# Design review: an antibody Fv against ribosomal protein uL30

The target is bacterial large ribosomal subunit protein uL30.

Target sequence: MPKKKTKEKSLVVTWKRSAIGRKEDQKATIAALGLRRLNQTVVVPDNEVTQGMIKKVEHLVEVTNG

Starting Fv, with heavy (HC) and light (LC) chains each numbered sequentially: VH: EVQLVQSGAEVKKPGSSVKVSCKASGGTFQAFNISWVRQAPGQGLEWMGVIILVLGTTNYAQKFQGRVTITADESTSTAYMELSSLRSEDTAVYYCARYLVVTGGFDYWGQGTLVTVSS VL: NFMLTQPHSVSESPGKTVTISCTRSSQSIYDDSVQWYQQRPGSAPTTVIYEDDKRPSGVPDRFSGSIDSSSNSASLTISGLKTEDEADYYCQSQDSSLNQAVFGGGTKLTVL

The two are predicted to dock like this:
């Protein structure tokens, strides 16, 4: 199965800490990133929008370059 | 199931403004990103802009910068698109659609709102 | 800063296979995911392919997507054509430099 070739303009985001008990905007931001369960990893484009989302939840996620 | 339901058709005079609504259901509205896309009769799809609710930010296509305003009301789960200084060329069906940052695409679309601009 | 170019129209007979192209004018087609939308007359678009080659739930597997770096294009292939496939088809990608969506001009598919 050919995979999409990801340039250095993507971010690999893993949800590491629960949002239970967190503010609604943090819970909504986790959902907006496409994260549905703990330890799930998503690949998102590296742009102003995704960077802003990650900053809101930086204490809940781990991020590496693609 | 996510649904986007738009307000009804409008007939407008040149120089006026129109405000189209898009009520969302079936998810956490604050997590939505809502884009507006229009389609003139017999023409293709044209992206107008997006609101990113968790960030409270908007981004507009250059063509519409200064004429379009996209807003949202979280208490009613409703997004709005207002287009000012209408011209006959603005006659189109206006769609709202949910933008997914992960895919860069639109997974749910409203039914469309016909805006007719005529004298 | 790029355009997506599609043929204006394509046609093919029921039961046959059609391919609709979507050529990106600058930077690599691999840089940004490609979506395909089907639009029947009087209806809103619906997604038939996302992330280059994935199908949403409910889209039949006779719809497939692909990417070709040598022609810098994406393709939508519909096999086993049915009269219900007669529609307009749009490709779409994201312009990362502007954080904006870009649509192709659309292709009218006629099933004869």
């Amino acid at each position: 199965m050919p995979k999409k070739k990801t340039k250095e303009k993507s971010l690999v985001v893993t949800w590491k800490r629960s949002a239970i008990g967190r503010k609604e905007d943090q819970k909504a931001t986790i959902a907006a990133l496409g994260l549905r369960r703990l330890n799930q990893t998503v690949v998102v484009p590296d742009n102003e929008v995704t960077q802003g989302m990650i900053k809101k939840v930086e204490h809940l996620v781990e991020v590496t370059n693609g | 199931e996510v649904q986007l339901v738009q307000s009804g058709a409008e007939v407008k005079k040149p120089g006026s403004s129109v405000k189209v609504s898009c009520k969302a259901s079936g998810g956490t509205f604050q997590a939505f990103n809502i884009s507006w896309v229009r389609q003139a009769p017999g023409q293709g799809l044209e992206w107008m802009g997006v609101i990113i609710l968790v960030l409270g930010t908007t981004n507009y296509a250059q063509k519409f910068q200064g004429r379009v305003t996209i807003t949202a009301d979280e208490s009613t789960s409703t997004a709005y698109m207002e287009l000012s200084s209408l011209r006959s060329e603005d006659t189109a069906v206006y769609y709202c659609a949910r933008y997914l940052v992960v895919t860069g695409g639109f997974d749910y679309w409203g039914q469309g709102t016909l805006v007719t601009v005529s004298s | 800063n790029f355009m997506l170019t599609q043929p204006h129209s394509v046609s093919e007979s029921p039961g046959k296979t059609v391919t609709i192209s979507c050529t990106r004018s600058s930077q690599s087609i691999y840089d940004d995911s490609v979506q395909w939308y089907q639009q029947r007359p009087g209806s809103a678009p619906t997604t038939v392919i996302y992330e280059d080659d994935k199908r949403p739930s409910g889209v039949p597997d006779r719809f497939s997507g692909s990417i070709d770096s040598s022609s810098n294009s994406a393709s939508l292939t519909i096999s086993g054509l049915k009269t219900e496939d007669e529609a307009d088809y749009y490709c779409q990608s994201q312009d990362s430099s502007l954080n904006q969506a870009v649509f192709g001009g659309g292709t009218k598919l006629t099933v004869l």

Every structure and outcome here reflects a computed view of the interface, and none is a laboratory measurement.

## 1. LC Tyr30 to threonine

The first mutant has threonine in place of LC Tyr30, and the predicted outcome is essentially unchanged affinity. In CDR-L1, tyrosine only grazes the target's Lys4 and Lys5. Threonine settles against Lys5, but LC Asp31 now lies near the target's similarly charged Glu8, so the effects may cancel. The starting design remains the template, the best design so far and the basis for the next edit.

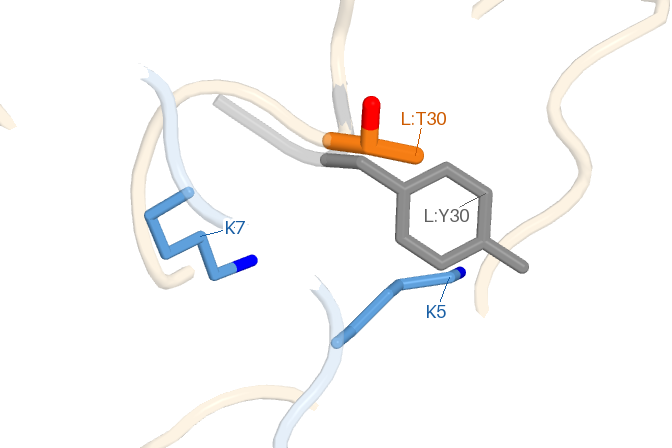
Threonine (orange) in place of LC Tyr30 (gray), with target Lys5 and Lys7 in blue. Throughout, dashed lines are the polar contacts of just the one model drawn; only those that persist from model to model count as bonds in the text.

## 2. HC Val101 to serine

Modelling estimates that serine in place of HC Val101 sharply diminishes binding. This CDR-H3 valine rests on Thr50 and Met53 in a target helix, whereas the mutant cannot be placed reliably on the target. Small, polar serine probably fails to supply the close hydrophobic fit.

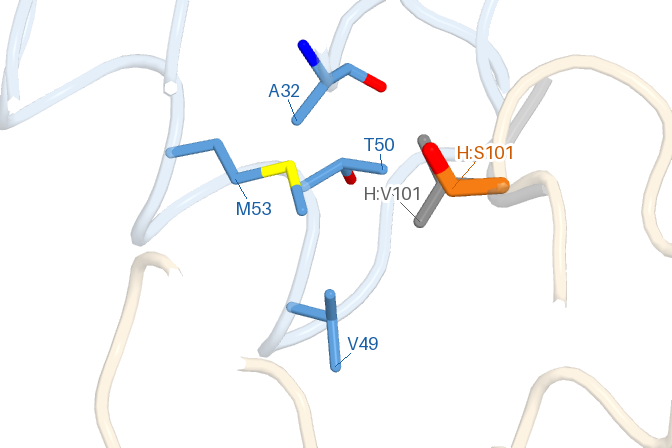
Serine in place of HC Val101, overlaid on the template's pose, with target Ala32, Val49, Thr50 and Met53.

## 3. HC Val54 to leucine

With leucine in place of HC Val54, the binder is expected to grip the target far more loosely than the template does. Valine, in CDR-H2, bridges two helical stretches of the target through Ala28, Thr29 and Met53. No dependable pose emerges with leucine, which suggests that the site has little room for a longer side chain.

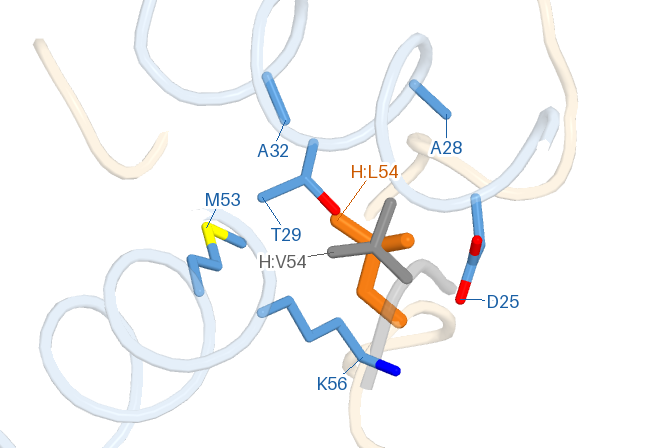
Leucine in place of HC Val54, with target Asp25, Ala28, Thr29, Ala32, Met53 and Lys56.

## 4. HC Gln30 to arginine

Arginine in place of HC Gln30 is, by prediction, probably a neutral change. The CDR-H1 glutamine lies against the target's Asp25 and Ala28. Arginine keeps only the Ala28 contact and brings its positive charge near the target's Lys56, without forming a salt bridge to Asp25. The template stands.

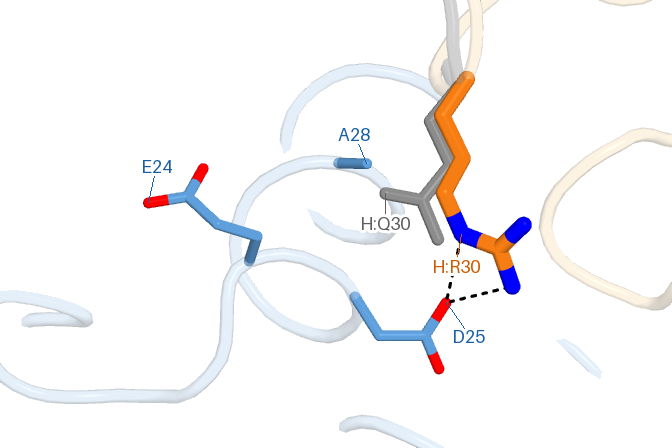
Arginine in place of HC Gln30, with target Glu24, Asp25 and Ala28.

## 5. HC Asn33 to aspartate

For aspartate in place of HC Asn33, the prediction is a large loss of affinity. This CDR-H1 asparagine only brushes the target's Met53, yet the mutant has no credible bound arrangement. So slight a contact does not explain the loss, though putting a charge beside a hydrophobic patch may be costly.

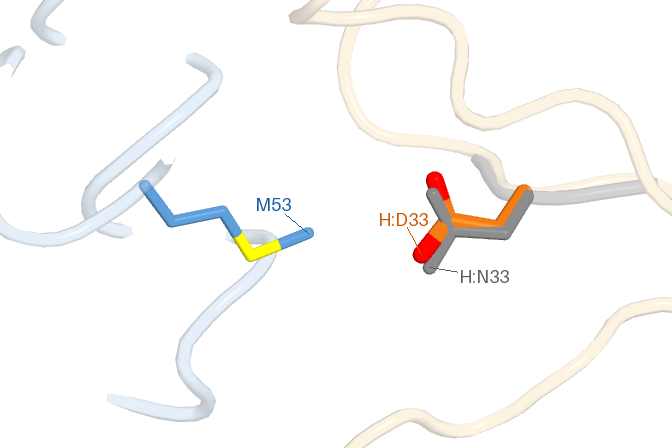
Aspartate in place of HC Asn33, overlaid on the template's pose, with target Met53.

## 6. LC Asp32 to serine

The model estimates that serine in place of LC Asp32 boosts binding. The CDR-L1 aspartate has no consistent partner, while serine makes a backbone hydrogen bond to the target's Lys7. That loop lysine also gains a salt bridge with LC Asp52 in CDR-L2.

These links appear to outweigh two drawbacks: LC Asp31 comes near the target's Glu8, and HC Gln30 loses contact with the target's Asp25. Removing an acid near a lysine can seemingly help when it allows a better-placed acid to pair. This mutant becomes the template.

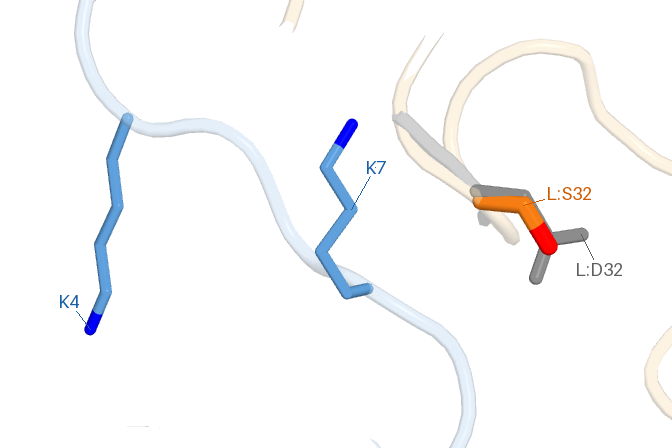
Serine in place of LC Asp32, with target Lys4 and Lys7.

## 7. LC Asn99 to aspartate

Once aspartate stands in place of LC Asn99, the binder is predicted to hold the target more loosely than the template does. The CDR-L3 asparagine sits against the target's loop residue Asn47. Aspartate retains that contact and adds a hydrogen bond to it, but lies close to the target's Glu48. Repulsion between the acids plausibly costs more than the bond returns.

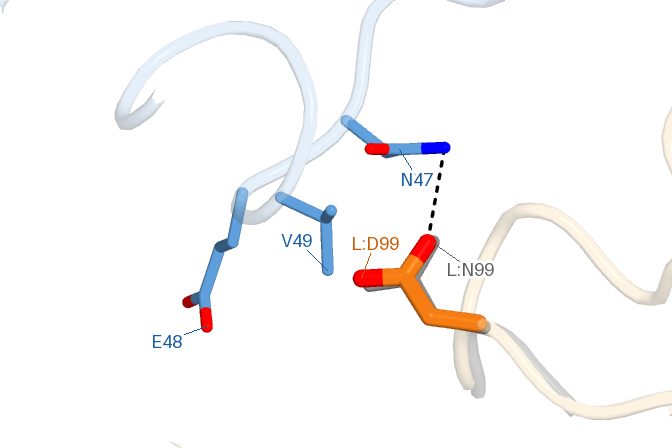
Aspartate in place of LC Asn99, with target Asn47, Glu48 and Val49.

## 8. LC Ser33 to tyrosine

Tyrosine in place of LC Ser33 is likely neutral for modelled binding. Serine skims the target's Lys7, and tyrosine makes equally faint contact with its Lys3, while LC Asn99 stops resting on target Asn47. The ring seems to find no surface worth covering, and the edit is not kept.

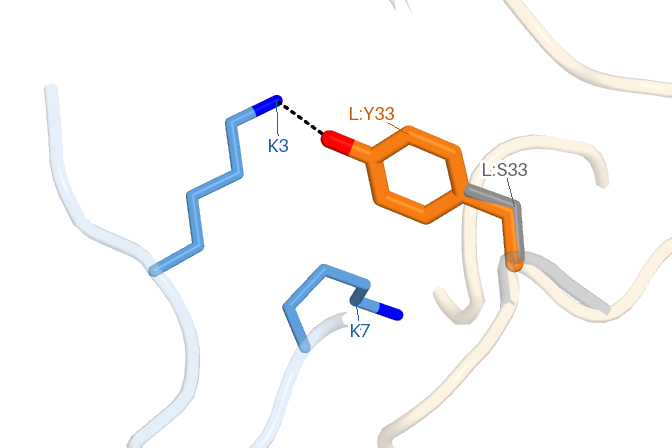
Tyrosine in place of LC Ser33, with target Lys3 and Lys7.

## 9. HC Ile52 to valine

This mutant carries valine in place of HC Ile52, and predicted affinity falls steeply. Both side chains meet the target's Val49 from CDR-H2, and the only contact lost is between LC Tyr30 and target Lys5. The contacts do not readily account for so large a drop, although one carbon fewer may loosen the packing around Val49.

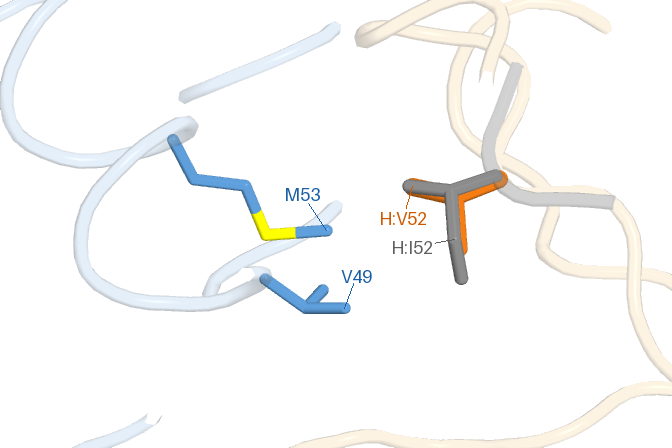
Valine in place of HC Ile52, with target Val49 and Met53.

## 10. LC Asp31 to serine

By the model's estimate, serine in place of LC Asp31 strengthens binding. Aspartate holds a negative charge near the target's Glu8, whereas serine forms a hydrogen bond with it. HC Gln30 also regains its contact with target Asp25. Exchanging repulsion for a hydrogen bond is the likely benefit, and this mutant, with both CDR-L1 serine edits, becomes the template.

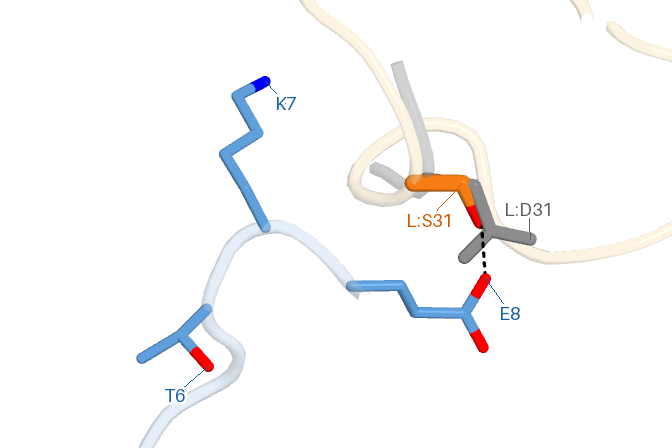
Serine in place of LC Asp31, with target Thr6, Lys7 and Glu8.

## 11. HC Val54 to isoleucine

With isoleucine in place of HC Val54, the computed grip is far looser than the template's. Valine here touches the target's Ala28, Thr29, Ala32 and Met53. Isoleucine keeps Thr29 and Met53 but trades both alanines for Lys56. Elsewhere, HC Val102 picks up target Leu33, and LC Asn99 loses a hydrogen bond to target Asn47.

Isoleucine shares valine's branching at the beta carbon and still fares badly, as leucine does. Size therefore looks like the constraint.

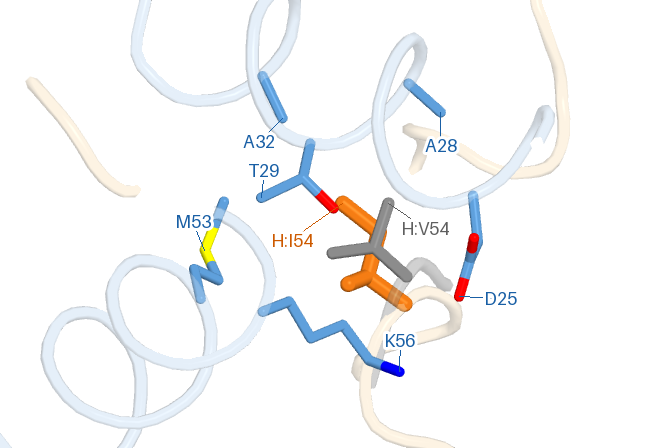
Isoleucine in place of HC Val54, with target Asp25, Ala28, Thr29, Ala32, Met53 and Lys56.

## 12. HC Val101 to histidine

Histidine in place of HC Val101 probably makes a much worse binder, according to the prediction. Valine covers the target's Thr50 and Met53, while the histidine mutant yields no trustworthy pose. Taken with the serine result, this suggests a need for a compact, nonpolar side chain.

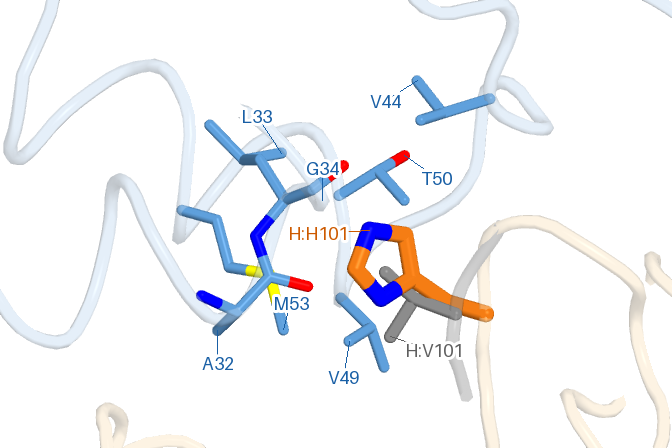
Histidine in place of HC Val101, with target Ala32, Leu33, Gly34, Val44, Val49, Thr50 and Met53.

## 13. HC Gln30 to leucine

For leucine in place of HC Gln30, the predicted outcome is a gain of affinity. Leucine lies on the same target residues, Asp25 and Ala28, and HC Val54 loses touch with target Ala32, so no new contact explains the gain. A nonpolar side chain may cover the Ala28 methyl group more favorably than glutamine or arginine does. The edit joins the template.

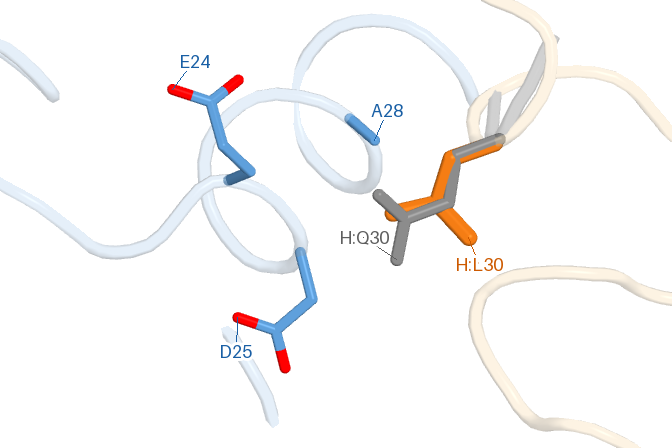
Leucine in place of HC Gln30, with target Glu24, Asp25 and Ala28.

## 14. LC Ser33 to histidine

Modelling indicates that histidine in place of LC Ser33 leaves binding about the same. Serine's glancing contact with the target's Lys7 disappears, and histidine finds no lasting partner. As with tyrosine, the position appears to contribute little, and the template keeps serine.

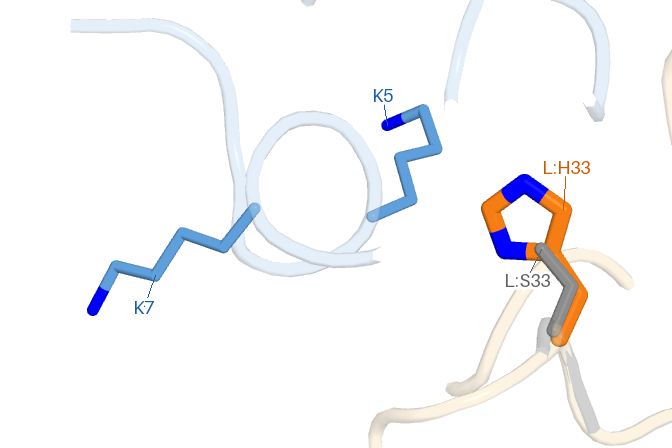
Histidine in place of LC Ser33, with target Lys5 and Lys7.

## 15. HC Leu55 to isoleucine

Given isoleucine in place of HC Leu55, the binder is expected to hold on less tightly than the template. Both isomers reach from CDR-H2 to the target's Val49, Gly52, Met53 and Lys56. However, HC Val101 loses target Thr50 and LC Ser31 loses its hydrogen bond to target Glu8, although LC Asn99 gains contact with Val49. The different branching may shift how the whole Fv sits. Leucine stays.

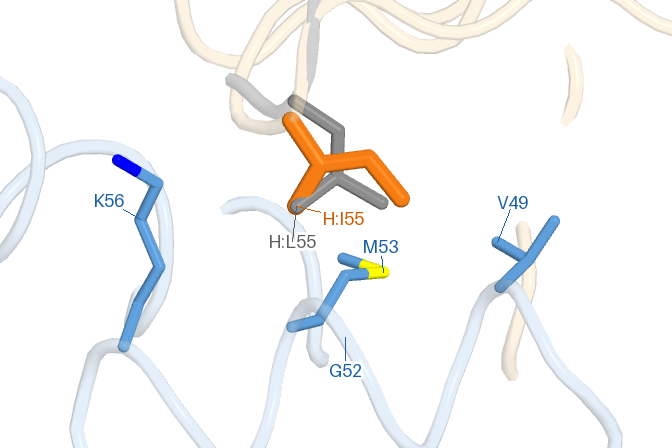
Isoleucine in place of HC Leu55, with target Val49, Gly52, Met53 and Lys56.

## The best design of the series

The top-ranked design is mutant 13, which combines leucine in place of HC Gln30 with serines in place of LC Asp31 and LC Asp32. Its predicted binding is far better than the starting design's.

Final sequence: VH: EVQLVQSGAEVKKPGSSVKVSCKASGGTFLAFNISWVRQAPGQGLEWMGVIILVLGTTNYAQKFQGRVTITADESTSTAYMELSSLRSEDTAVYYCARYLVVTGGFDYWGQGTLVTVSS VL: NFMLTQPHSVSESPGKTVTISCTRSSQSIYSSSVQWYQQRPGSAPTTVIYEDDKRPSGVPDRFSGSIDSSSNSASLTISGLKTEDEADYYCQSQDSSLNQAVFGGGTKLTVL

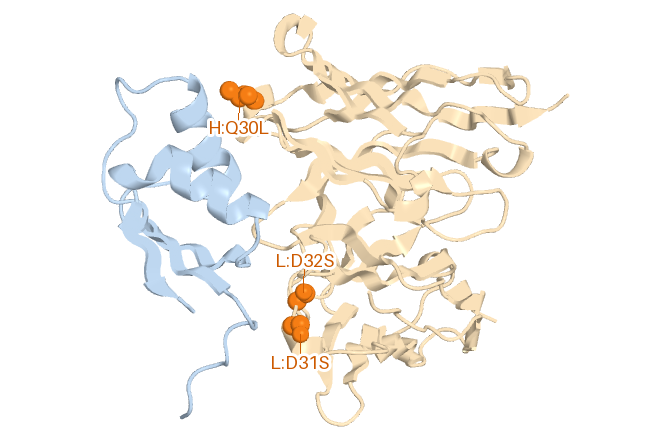
The final complex, with the target pale blue, the binder pale orange and the side chains that differ from the start as orange spheres.

## What this target wants from a binder

The predictions favor a closely fitted hydrophobic HC surface against the target's helices: Ile52 on target Val49, Val54 between target Ala28, Thr29 and Met53, Leu55 along the target helix from Val49 to Lys56, and Val101 on target Thr50 and Met53. Even conservative swaps at HC 52, 54 and 55 weaken modelled binding. At HC 30, leucine is preferred to glutamine or arginine.

Against the target's loops, the predictions favor small, neutral, polar LC side chains: Ser31 for target Glu8, Ser32 for target Lys7 and Asn99 for target Asn47. LC Asp52 adds a salt bridge to Lys7, though no edit tests it. LC 30 and 33 tolerate the replacements tried without benefiting from them.

The edits to avoid, on this computed evidence, are extra bulk at HC 54, a shorter side chain at HC 52, polar residues at HC 101, and aspartate at HC 33 or at LC 31, 32 or 99. Although the target is rich in lysine, an acidic side chain appears useful only where it can actually pair with one.